# Shaping a nanobody against a putative endonuclease

The target is a putative endonuclease from Pseudomonadota.

Target sequence: MSKQRPEPTSLTNTVTPPAPGSAADWTVYIIRCSDQSLYTGISTDAERRFDEHHETHLRQGNKGAKYFYGRAPVTIVYREQHSSRSAASKREAAIKKLSRSKKLQLIASGK

Starting nanobody, numbered sequentially along the chain: QVQLVESGGGLVQPGRSLRLSCAASGYTIKYRELAWYRQAPGKQRELVASIDYQDKTNYADSVKGRFTISRDNGKNTVYLQMNSLKPEDTAVYYCNVLDNVYWGQGTQVTVSS

Modelled complex:
């Protein structure tokens, strides 16, 4: 039942310490919205960020992007991990340049 | 760490009822679209029911009128009430957030004729 553990493979094995700058994971994410639009962002915690966006939509908080005033975030349809904010930001920018059809292809390939 | 834990499955006779529960931890269901899926042996996993953050529901044609999805945001739990069970409903049932990343281990439902 509650047997899910975060560390079974990270165990007592000899594990190389993480390199500097890799202590926090950055996620590049795509959210599908209520108007079928696709929103790209980055965060160290995509689940928390999704909730912040939703609270902004509901006028129950002000931490989410203003984009969500006009539409609700429905679900995160794509996630991609990066070891630094710089790498995540570069990838975010690249994804934002894609056409809608290319974004949909990316989402389908990473499902 | 996100976990989804399904429970409430079992062996039942046709025509009887079961209520499945899916408790989420490390994750808040309040703003999410949630779903129940099922997978029978040798078949692909199929969507059974979904519920959005405004409690709008959708159902597979094969279960409409018999199954009801609901949720309790205070308990961070989603439910599937399954009435008038048929042998065809035999499967492992999984709950999922409709981003397909977080899956539970599933709960077995067996409807013996």
């Amino acid at each position: 039942m509650s047997k899910q553990r975060p560390e079974p493979t990270s165990l007592t094995n000899t594990v190389t310490p993480p390199a500097p700058g890799s202590a926090a994971d950055w996620t590049v994410y795509i959210i599908r919205c209520s108007d079928q639009s696709l929103y790209t962002g980055i965060s160290t915690d995509a689940e928390r960020r999704f909730d912040e966006h939703h609270e902004t939509h509901l006028r129950q908080g002000n931490k989410g992007a203003k984009y969500f005033y006009g539409r609700a975030p429905v679900t995160i349809v794509y996630r991609e991990q990066h070891s630094s904010r710089s790498a995540a930001s570069k990838r975010e920018a690249a994804i934002k340049k894609l056409s809608r059809s290319k974004k949909l292809q990316l989402i389908a390939s990473g499902k | 760490q996100v976990q989804l834990v399904e429970s409430g499955g079992g062996l039942v006779q046709p025509g009887r009822s079961l209520r499945l529960s899916c408790a989420a931890s490390g994750y808040t269901i309040k703003y999410r679209e949630l779903a129940w899926y099922r997978q029978a042996p040798g078949k692909q996993r199929e969507l059974v029911a979904s519920i959005d953050y405004q409690d709008k529901t959708n159902y597979a044609d094969s279960v409409k009128g018999r199954f009801t999805i609901s949720r309790d945001n205070g308990k961070n739990t989603v439910y599937l009430q399954m009435n008038s069970l048929k042998p065809e409903d035999t499967a492992v049932y999984y709950c999922n957030v409709l981003d397909n990343v977080y899956w539970g281990q599933g709960t077995q439902v067996t409807v013996s004729s």

Every structure and outcome here is a computed prediction of the interface, and none comes from a laboratory measurement.

## CDR3 and the other binding loops

Problem: In the starting binder, D55 in CDR2 has no lasting target contact, and L98 in CDR3 grazes the target's T75. Does D55G+L98I make the binder less effective at binding?

Solution: No, it is predicted to be more effective, and this candidate becomes the best design so far. The pose shifts, I98 forms a backbone hydrogen bond to T75, and the binder's Y53 reaches the target's L58. G55 makes no steady contact. Isoleucine favors an extended backbone, which may help it pair with the strand carrying T75, though neither swap is tested alone.

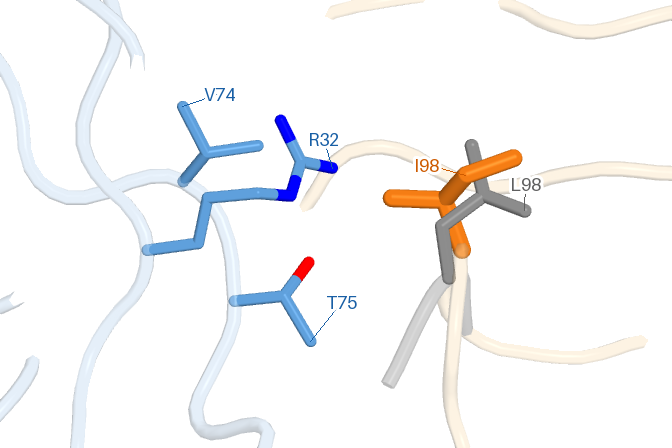
L98I near the target's R32, V74 and T75, with the old side chain gray, the new one orange and target residues blue. Dashes in these pictures mark polar contacts in a single prediction; only those that persist from model to model count as bonds in the text.

Problem: In CDR3, N96 brushes the target's N13, and N100 brushes its R79. With N96V+N100E, would the complex be more or less stable?

Solution: Far less stable, by prediction, so the pair is dropped. No reliable binding pose emerges. Two such faint contacts do not explain a loss this large.

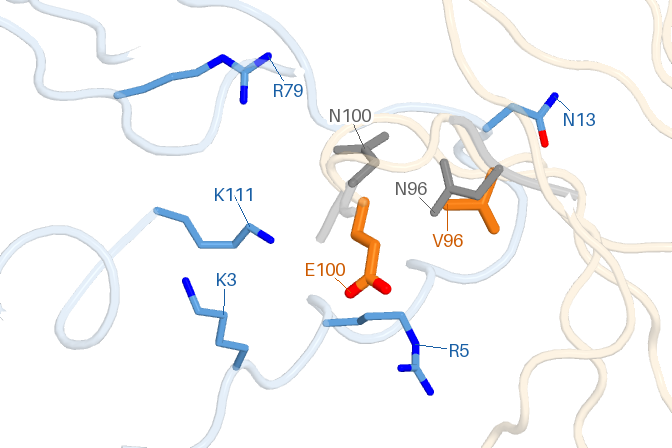
N96V+N100E with the target's N13, R79 and K111.

Problem: In CDR1, Y27 lightly touches the target's E47, while the binder's R32 forms salt bridges with E47 and D51 and rests on F50. Y102 in CDR3 lies against the target's S10. With Y27F+R32N+Y102A, would the binder hold on more firmly?

Solution: No, the predicted hold is much weaker, and the candidate is discarded. It cannot be placed on the target with confidence. Neutral asparagine cannot replace arginine's salt bridges, a plausible cause, but the other swaps may contribute.

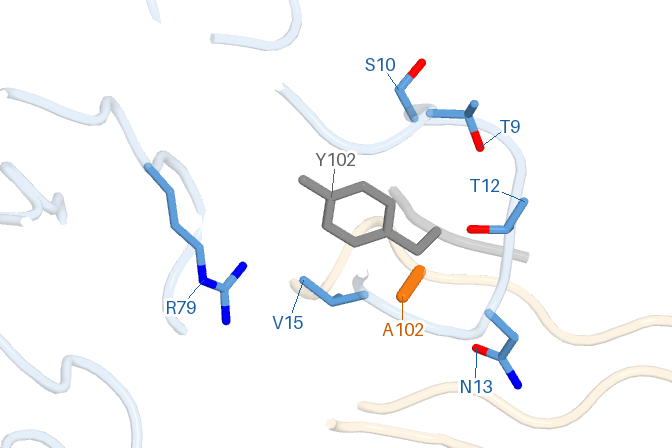
Y102A with the target's S10, T12 and N13.

Problem: N58 in CDR2 has no consistent contact with the target. Is the effect of N58K on affinity positive, negative or null?

Solution: About null in the prediction, so the best design so far keeps N58. The pose moves, but the lysine also finds no partner, which probably explains why its charge matters little.

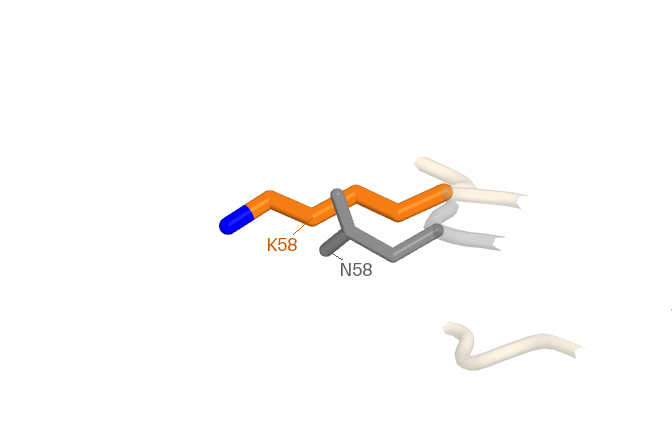
N58K, with no target residue close enough to be drawn.

Problem: The binder's N58 is still clear of the target, N100 skims the target's R79, and Y102 leans on its S10. Does N58K+N100D+Y102H make the binder less effective?

Solution: No, predicted binding improves, and all three swaps are carried forward. In the shifted pose, D100 grazes the target's T75, while K58 and H102 have no steady partners. These contacts do not account for the gain. Since N58K alone changes little, the CDR3 swaps or the combination probably matter.

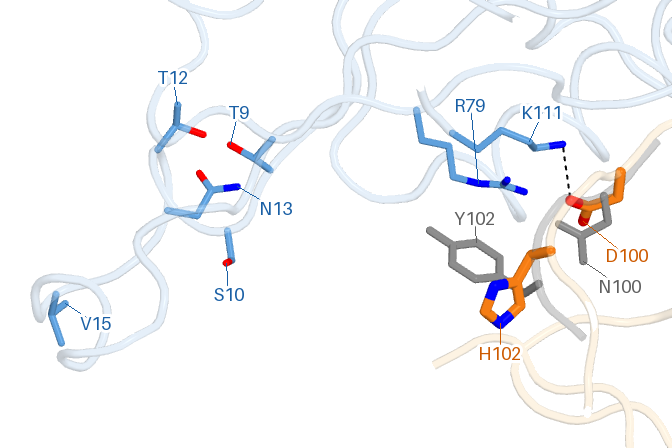
N100D+Y102H with the target's S10, R79 and K111.

Problem: The binder's I98 makes a backbone hydrogen bond to the target's T75. Would I98T leave the complex more or less stable?

Solution: Less stable, as modelled, so I98 stays. Threonine keeps the hydrogen bond, but the binder's Y53 loses the target's L58. Both side chains branch at the first carbon, so isoleucine's greater nonpolar bulk may be what helps seat the binder.

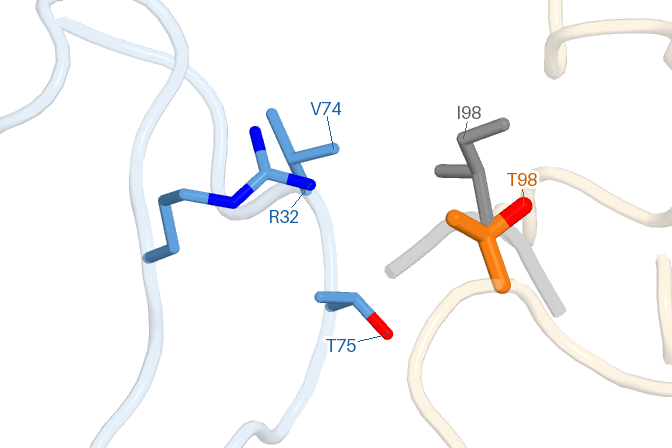
I98T beside the target's R32, V74 and T75.

## CDR1, CDR2 and the target's helical face

Problem: Y31 in CDR1 lies across the target's D51, H54, E55 and L58, and hydrogen-bonds to E55. Would Y31V give a firmer hold?

Solution: No, the computed hold is far weaker, and Y31 is kept. Valine touches the target's F50, D51 and H54 but misses E55 and L58, and the binder's Y53 also loses L58. A new salt bridge from the binder's D100 to the target's R79 does not compensate. Valine seems too short to span these helical turns.

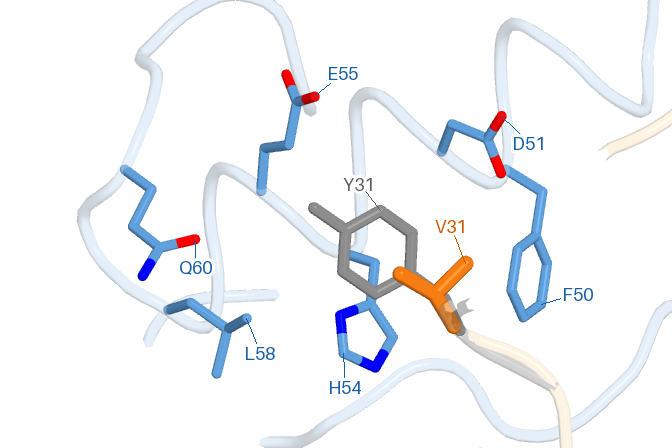
Y31V against the target's F50, D51, H54, E55 and L58.

Problem: Y53 in CDR2 sits against the target's H54 and L58. Is the effect of Y53M on affinity positive, negative or null?

Solution: The predicted effect is negative, and the swap is rejected. Methionine keeps only H54, and the binder's R32 loses a hydrogen bond to the backbone of the target's E47. A flexible chain probably covers this patch less well than a flat ring.

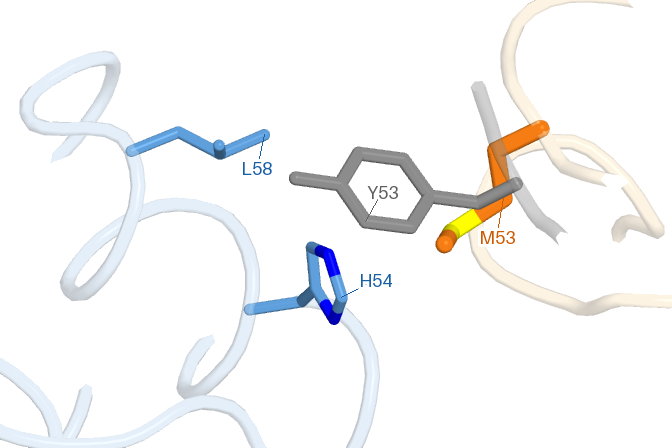
Y53M beside the target's H54 and L58.

Problem: The binder's R32 bridges to the target's E47 and D51, bonds to the E47 backbone and contacts F50. In CDR3, D99 forms a salt bridge with the target's own R32, and V101 meets its K111. Does R32I+D99E+V101L make the binder less effective?

Solution: Yes, far less by prediction, with no dependable pose, and nothing is carried forward. The two CDR3 swaps keep their chemical character, whereas isoleucine removes a charge facing two acids. That makes R32I the likeliest cause, though it is not isolated.

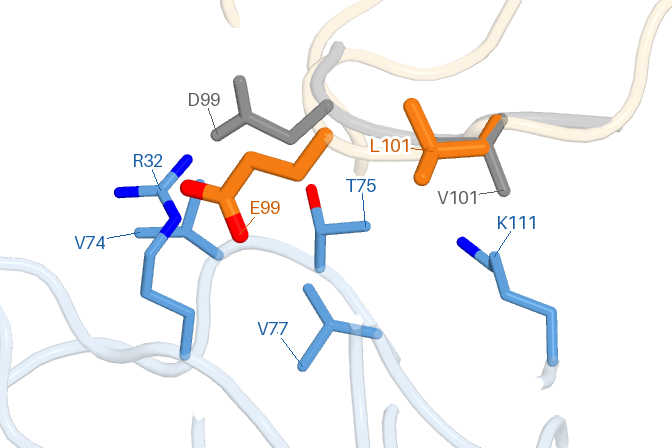
D99E+V101L with the target's R32, V74, T75 and K111.

Problem: The binder's Y53 covers the target's H54 and L58. With Y53F, would the complex be more or less stable?

Solution: It is predicted to be about equally stable, so Y53 remains. Phenylalanine keeps both contacts. Set beside the methionine result, this suggests that the ring does the work and the hydroxyl is dispensable.

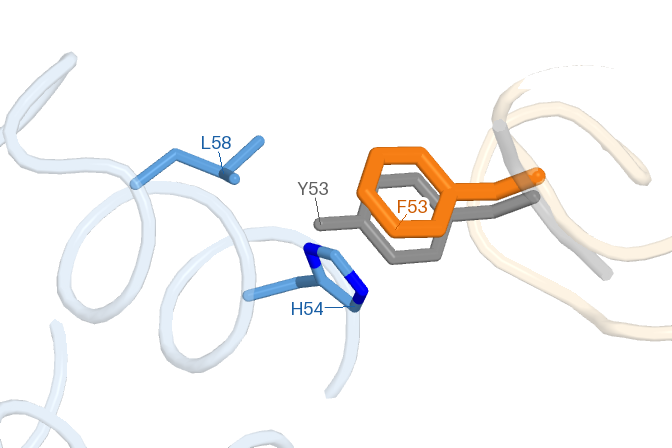
Y53F beside the target's H54 and L58.

Problem: Y27 in CDR1 rests against the target's E47. With Y27K, would the binder hold on more firmly?

Solution: No, the expected hold is about the same, and the swap is not adopted. Lysine still touches E47 and adds a salt bridge to the target's D45, while the binder's Q1 gains a backbone hydrogen bond to E47. These polar gains may merely offset the lost ring and the cost of displacing water.

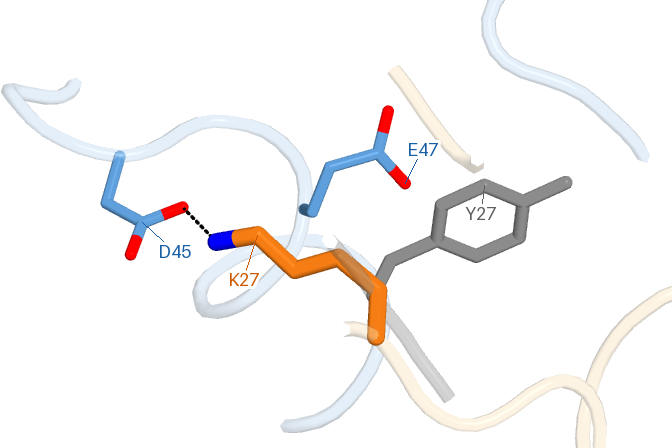
Y27K near the target's D45 and E47.

Problem: The binder's G26 just reaches the target's E47. Its Y31 spans D51, H54, E55 and L58, bonding to E55, and its Y53 shares H54 and L58. Is the effect of G26S+Y31G+Y53W on affinity positive, negative or null?

Solution: Strongly negative in the prediction, and the candidate is set aside without a credible pose. Glycine removes the side chain at 31, where even valine falls short. Bulkier tryptophan might also crowd the helix, but the effects cannot be separated.

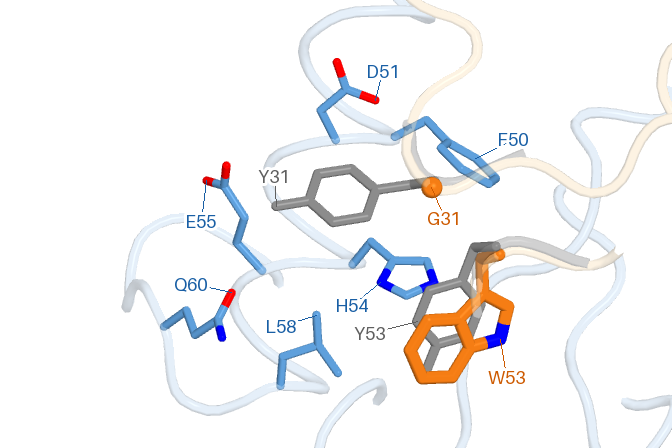
Y31G+Y53W with the target's D51, H54, E55 and L58.

Problem: The binder's R32 pairs with the target's E47 and D51 beside F50, and its Y53 contacts H54 and L58. Does R32D+Y53F make the binder less effective?

Solution: Yes, predicted binding is much poorer, no trustworthy pose is found, and the pair is dropped. Y53F alone makes little difference, which points to R32D. Aspartate probably turns attraction to the two acids into repulsion.

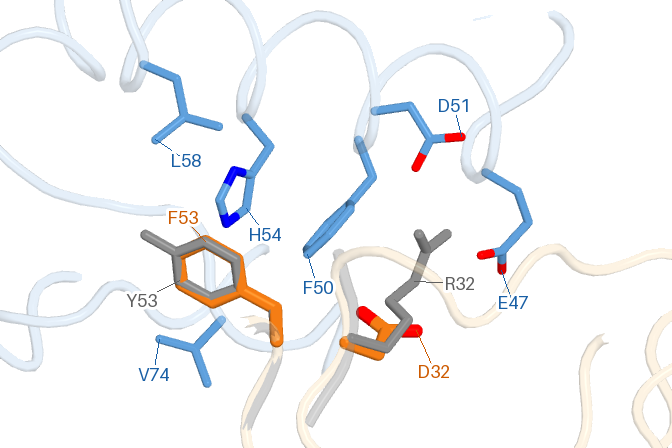
R32D+Y53F with the target's E47, F50, D51, H54 and L58.

Problem: The binder's Y31 covers the target's D51, H54, E55 and L58, and its D100 grazes T75. Would Y31R+D100L make the complex more or less stable?

Solution: Much less stable, as computed, and the best design so far is unchanged. The pose becomes uncertain. Despite the nearby acids, arginine may be a poor substitute for tyrosine's ring, although D100L could share the blame.

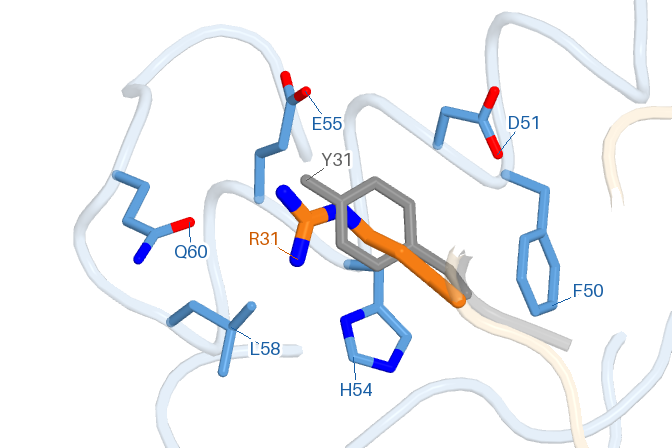
Y31R with the target's D51, H54, E55 and L58.

Problem: From the same contacts, the binder's Y31 on the helix and D100 at the edge of the target's T75, would Y31M+D100G give a firmer hold?

Solution: No, the predicted hold is weaker, and neither swap is kept. M31 contacts only the target's H54, while G100 still grazes T75. Reduced coverage of the helix is the likely cost. The contacts do not explain why this candidate suffers less than Y31V.

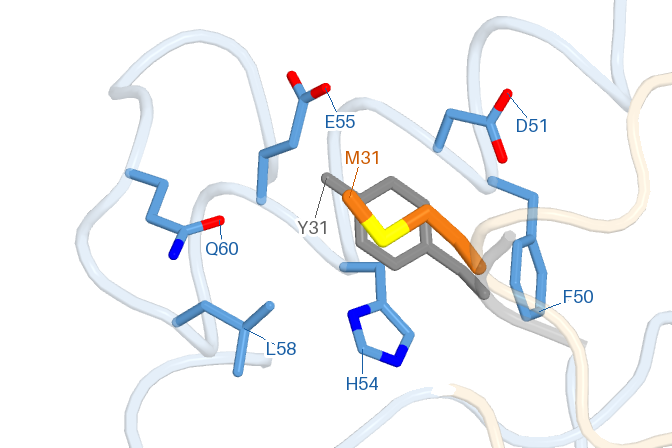
Y31M against the target's D51, H54, E55 and L58.

## The target's strands and the neighboring helix

Problem: D99 in CDR3 forms a salt bridge with the target's R32. Is the effect of D99W on affinity positive, negative or null?

Solution: The predicted effect is positive, and W99 joins the best design so far. The pose shifts, and tryptophan settles against the target's R32, Q36 and V74. Its broad ring can lie along an arginine and shield a valine from water, which seems to outweigh the lost salt bridge.

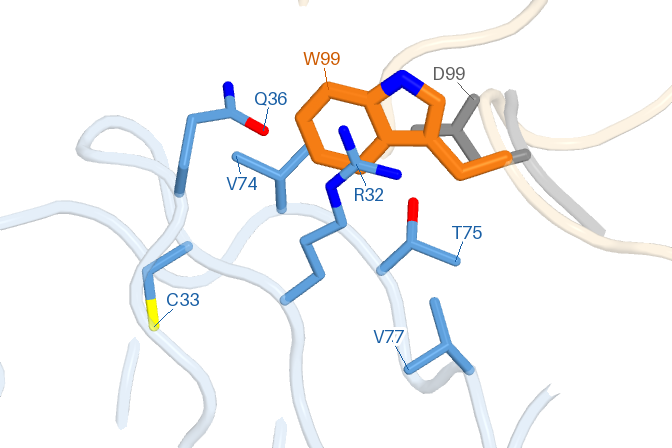
D99W among the target's R32, Q36, V74 and T75.

Problem: In CDR1, T28 brushes the target's D51, and the binder's R32 bridges to E47 and D51 while touching F50. Does T28F+R32Y make the binder less effective?

Solution: Yes, far less in the prediction, so the pair is rejected. The binder adopts a different pose. F28 contacts the target's E47 and makes a backbone hydrogen bond to it, while Y32 hydrogen-bonds to E47 and R79 and touches I76 as well. These new contacts apparently cannot replace the salt bridges and the earlier fit, though neither swap is isolated.

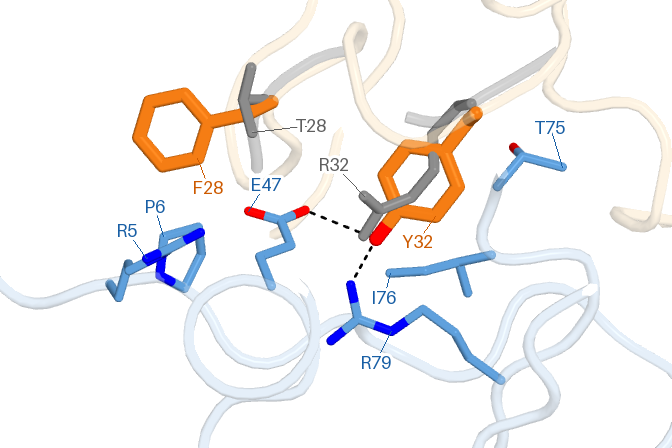
T28F+R32Y with the target's E47, I76 and R79.

Problem: The binder's R32 engages the target's E47, D51 and F50. Its I98 bonds through the backbone to T75, and its W99 lies on the target's R32, Q36 and V74. With R32F+I98V+W99Y, would the complex be more or less stable?

Solution: Far less stable by prediction, with no convincing pose, and the candidate is discarded. Losing the positive charge is again a likely cause, and the two smaller CDR3 side chains may add to it.

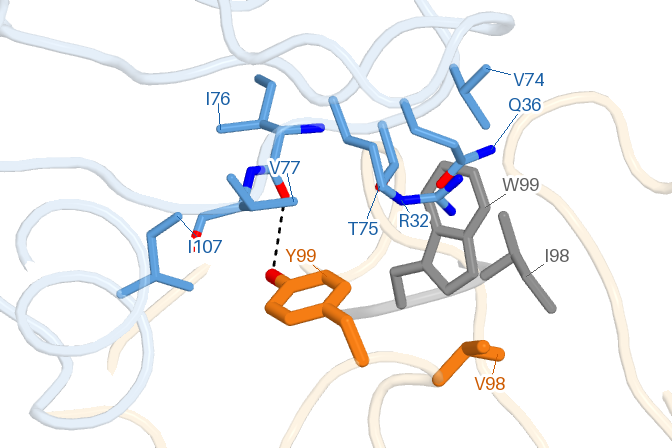
I98V+W99Y with the target's R32, Q36, V74 and T75.

Problem: The binder's Y31 spans the target's D51, H54, E55 and L58 and bonds to E55, while its Y53 covers H54 and L58. Would Y31F+Y53S give a firmer hold?

Solution: No, the modelled hold is much weaker, and both tyrosines stay. F31 keeps the packing but lacks the hydrogen bond, and S53 only skims H54. As the pose shifts, the binder's W99 trades the target's V74 for T75, V97 loses T75, and V101 gains P8. The missing ring at 53 probably matters, but so may the missing hydroxyl at 31.

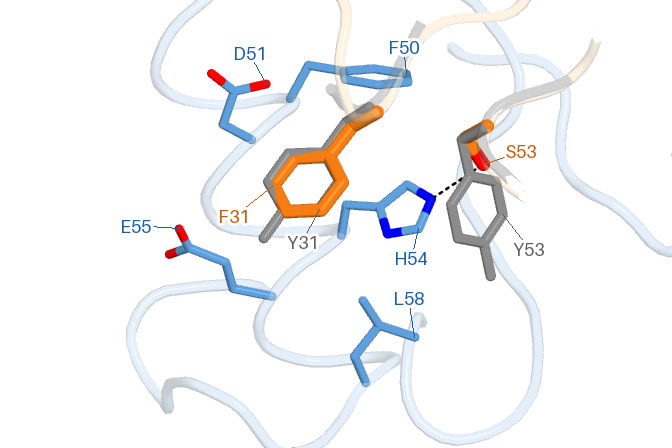
Y31F+Y53S with the target's D51, H54, E55 and L58.

## What the target wants from a binder

The best design overall carries D55G+N58K+L98I+D99W+N100D+Y102H. It is predicted to bind far better than the starting nanobody, and its interface is modelled with confidence.

Its sequence: QVQLVESGGGLVQPGRSLRLSCAASGYTIKYRELAWYRQAPGKQRELVASIDYQGKTKYADSVKGRFTISRDNGKNTVYLQMNSLKPEDTAVYYCNVIWDVHWGQGTQVTVSS

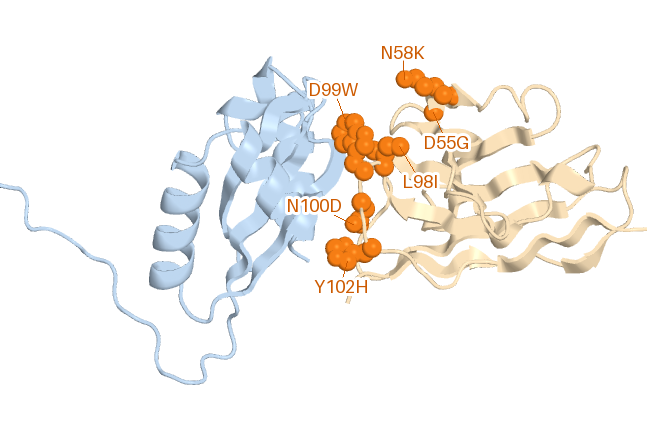
The whole final complex, with the target pale blue, the binder pale orange and the side chains that differ from the start as orange spheres.

On the target's helical face, the predictions favor a positive charge and two aromatic rings. The binder's R32 pairs with E47 and D51 beside F50. Every candidate that replaces it fares far worse, although each includes other swaps. Position 31 suits tyrosine, which reaches from D51 to L58 and hydrogen-bonds to E55. Position 53 suits a flat ring over H54 and L58, with tyrosine and phenylalanine about equal.

On the target's strands, the predictions favor nonpolar bulk in CDR3. The binder's V97 rests on T75, I98 makes a backbone hydrogen bond to it, and W99 covers the target's R32, Q36 and V74. Around the rim, the binder's V2 and Y27 touch E47, and H102 touches K111. Lysine is tolerated at binder positions 27 and 58, with no clear gain alone.

The predictions argue against removing or reversing the charge at binder position 32, giving up the rings at 31 or 53, and putting threonine at 98. They also caution against valuing a salt bridge for its own sake: adding one at 27 changes little, and trading the one at 99 for broad packing improves the design.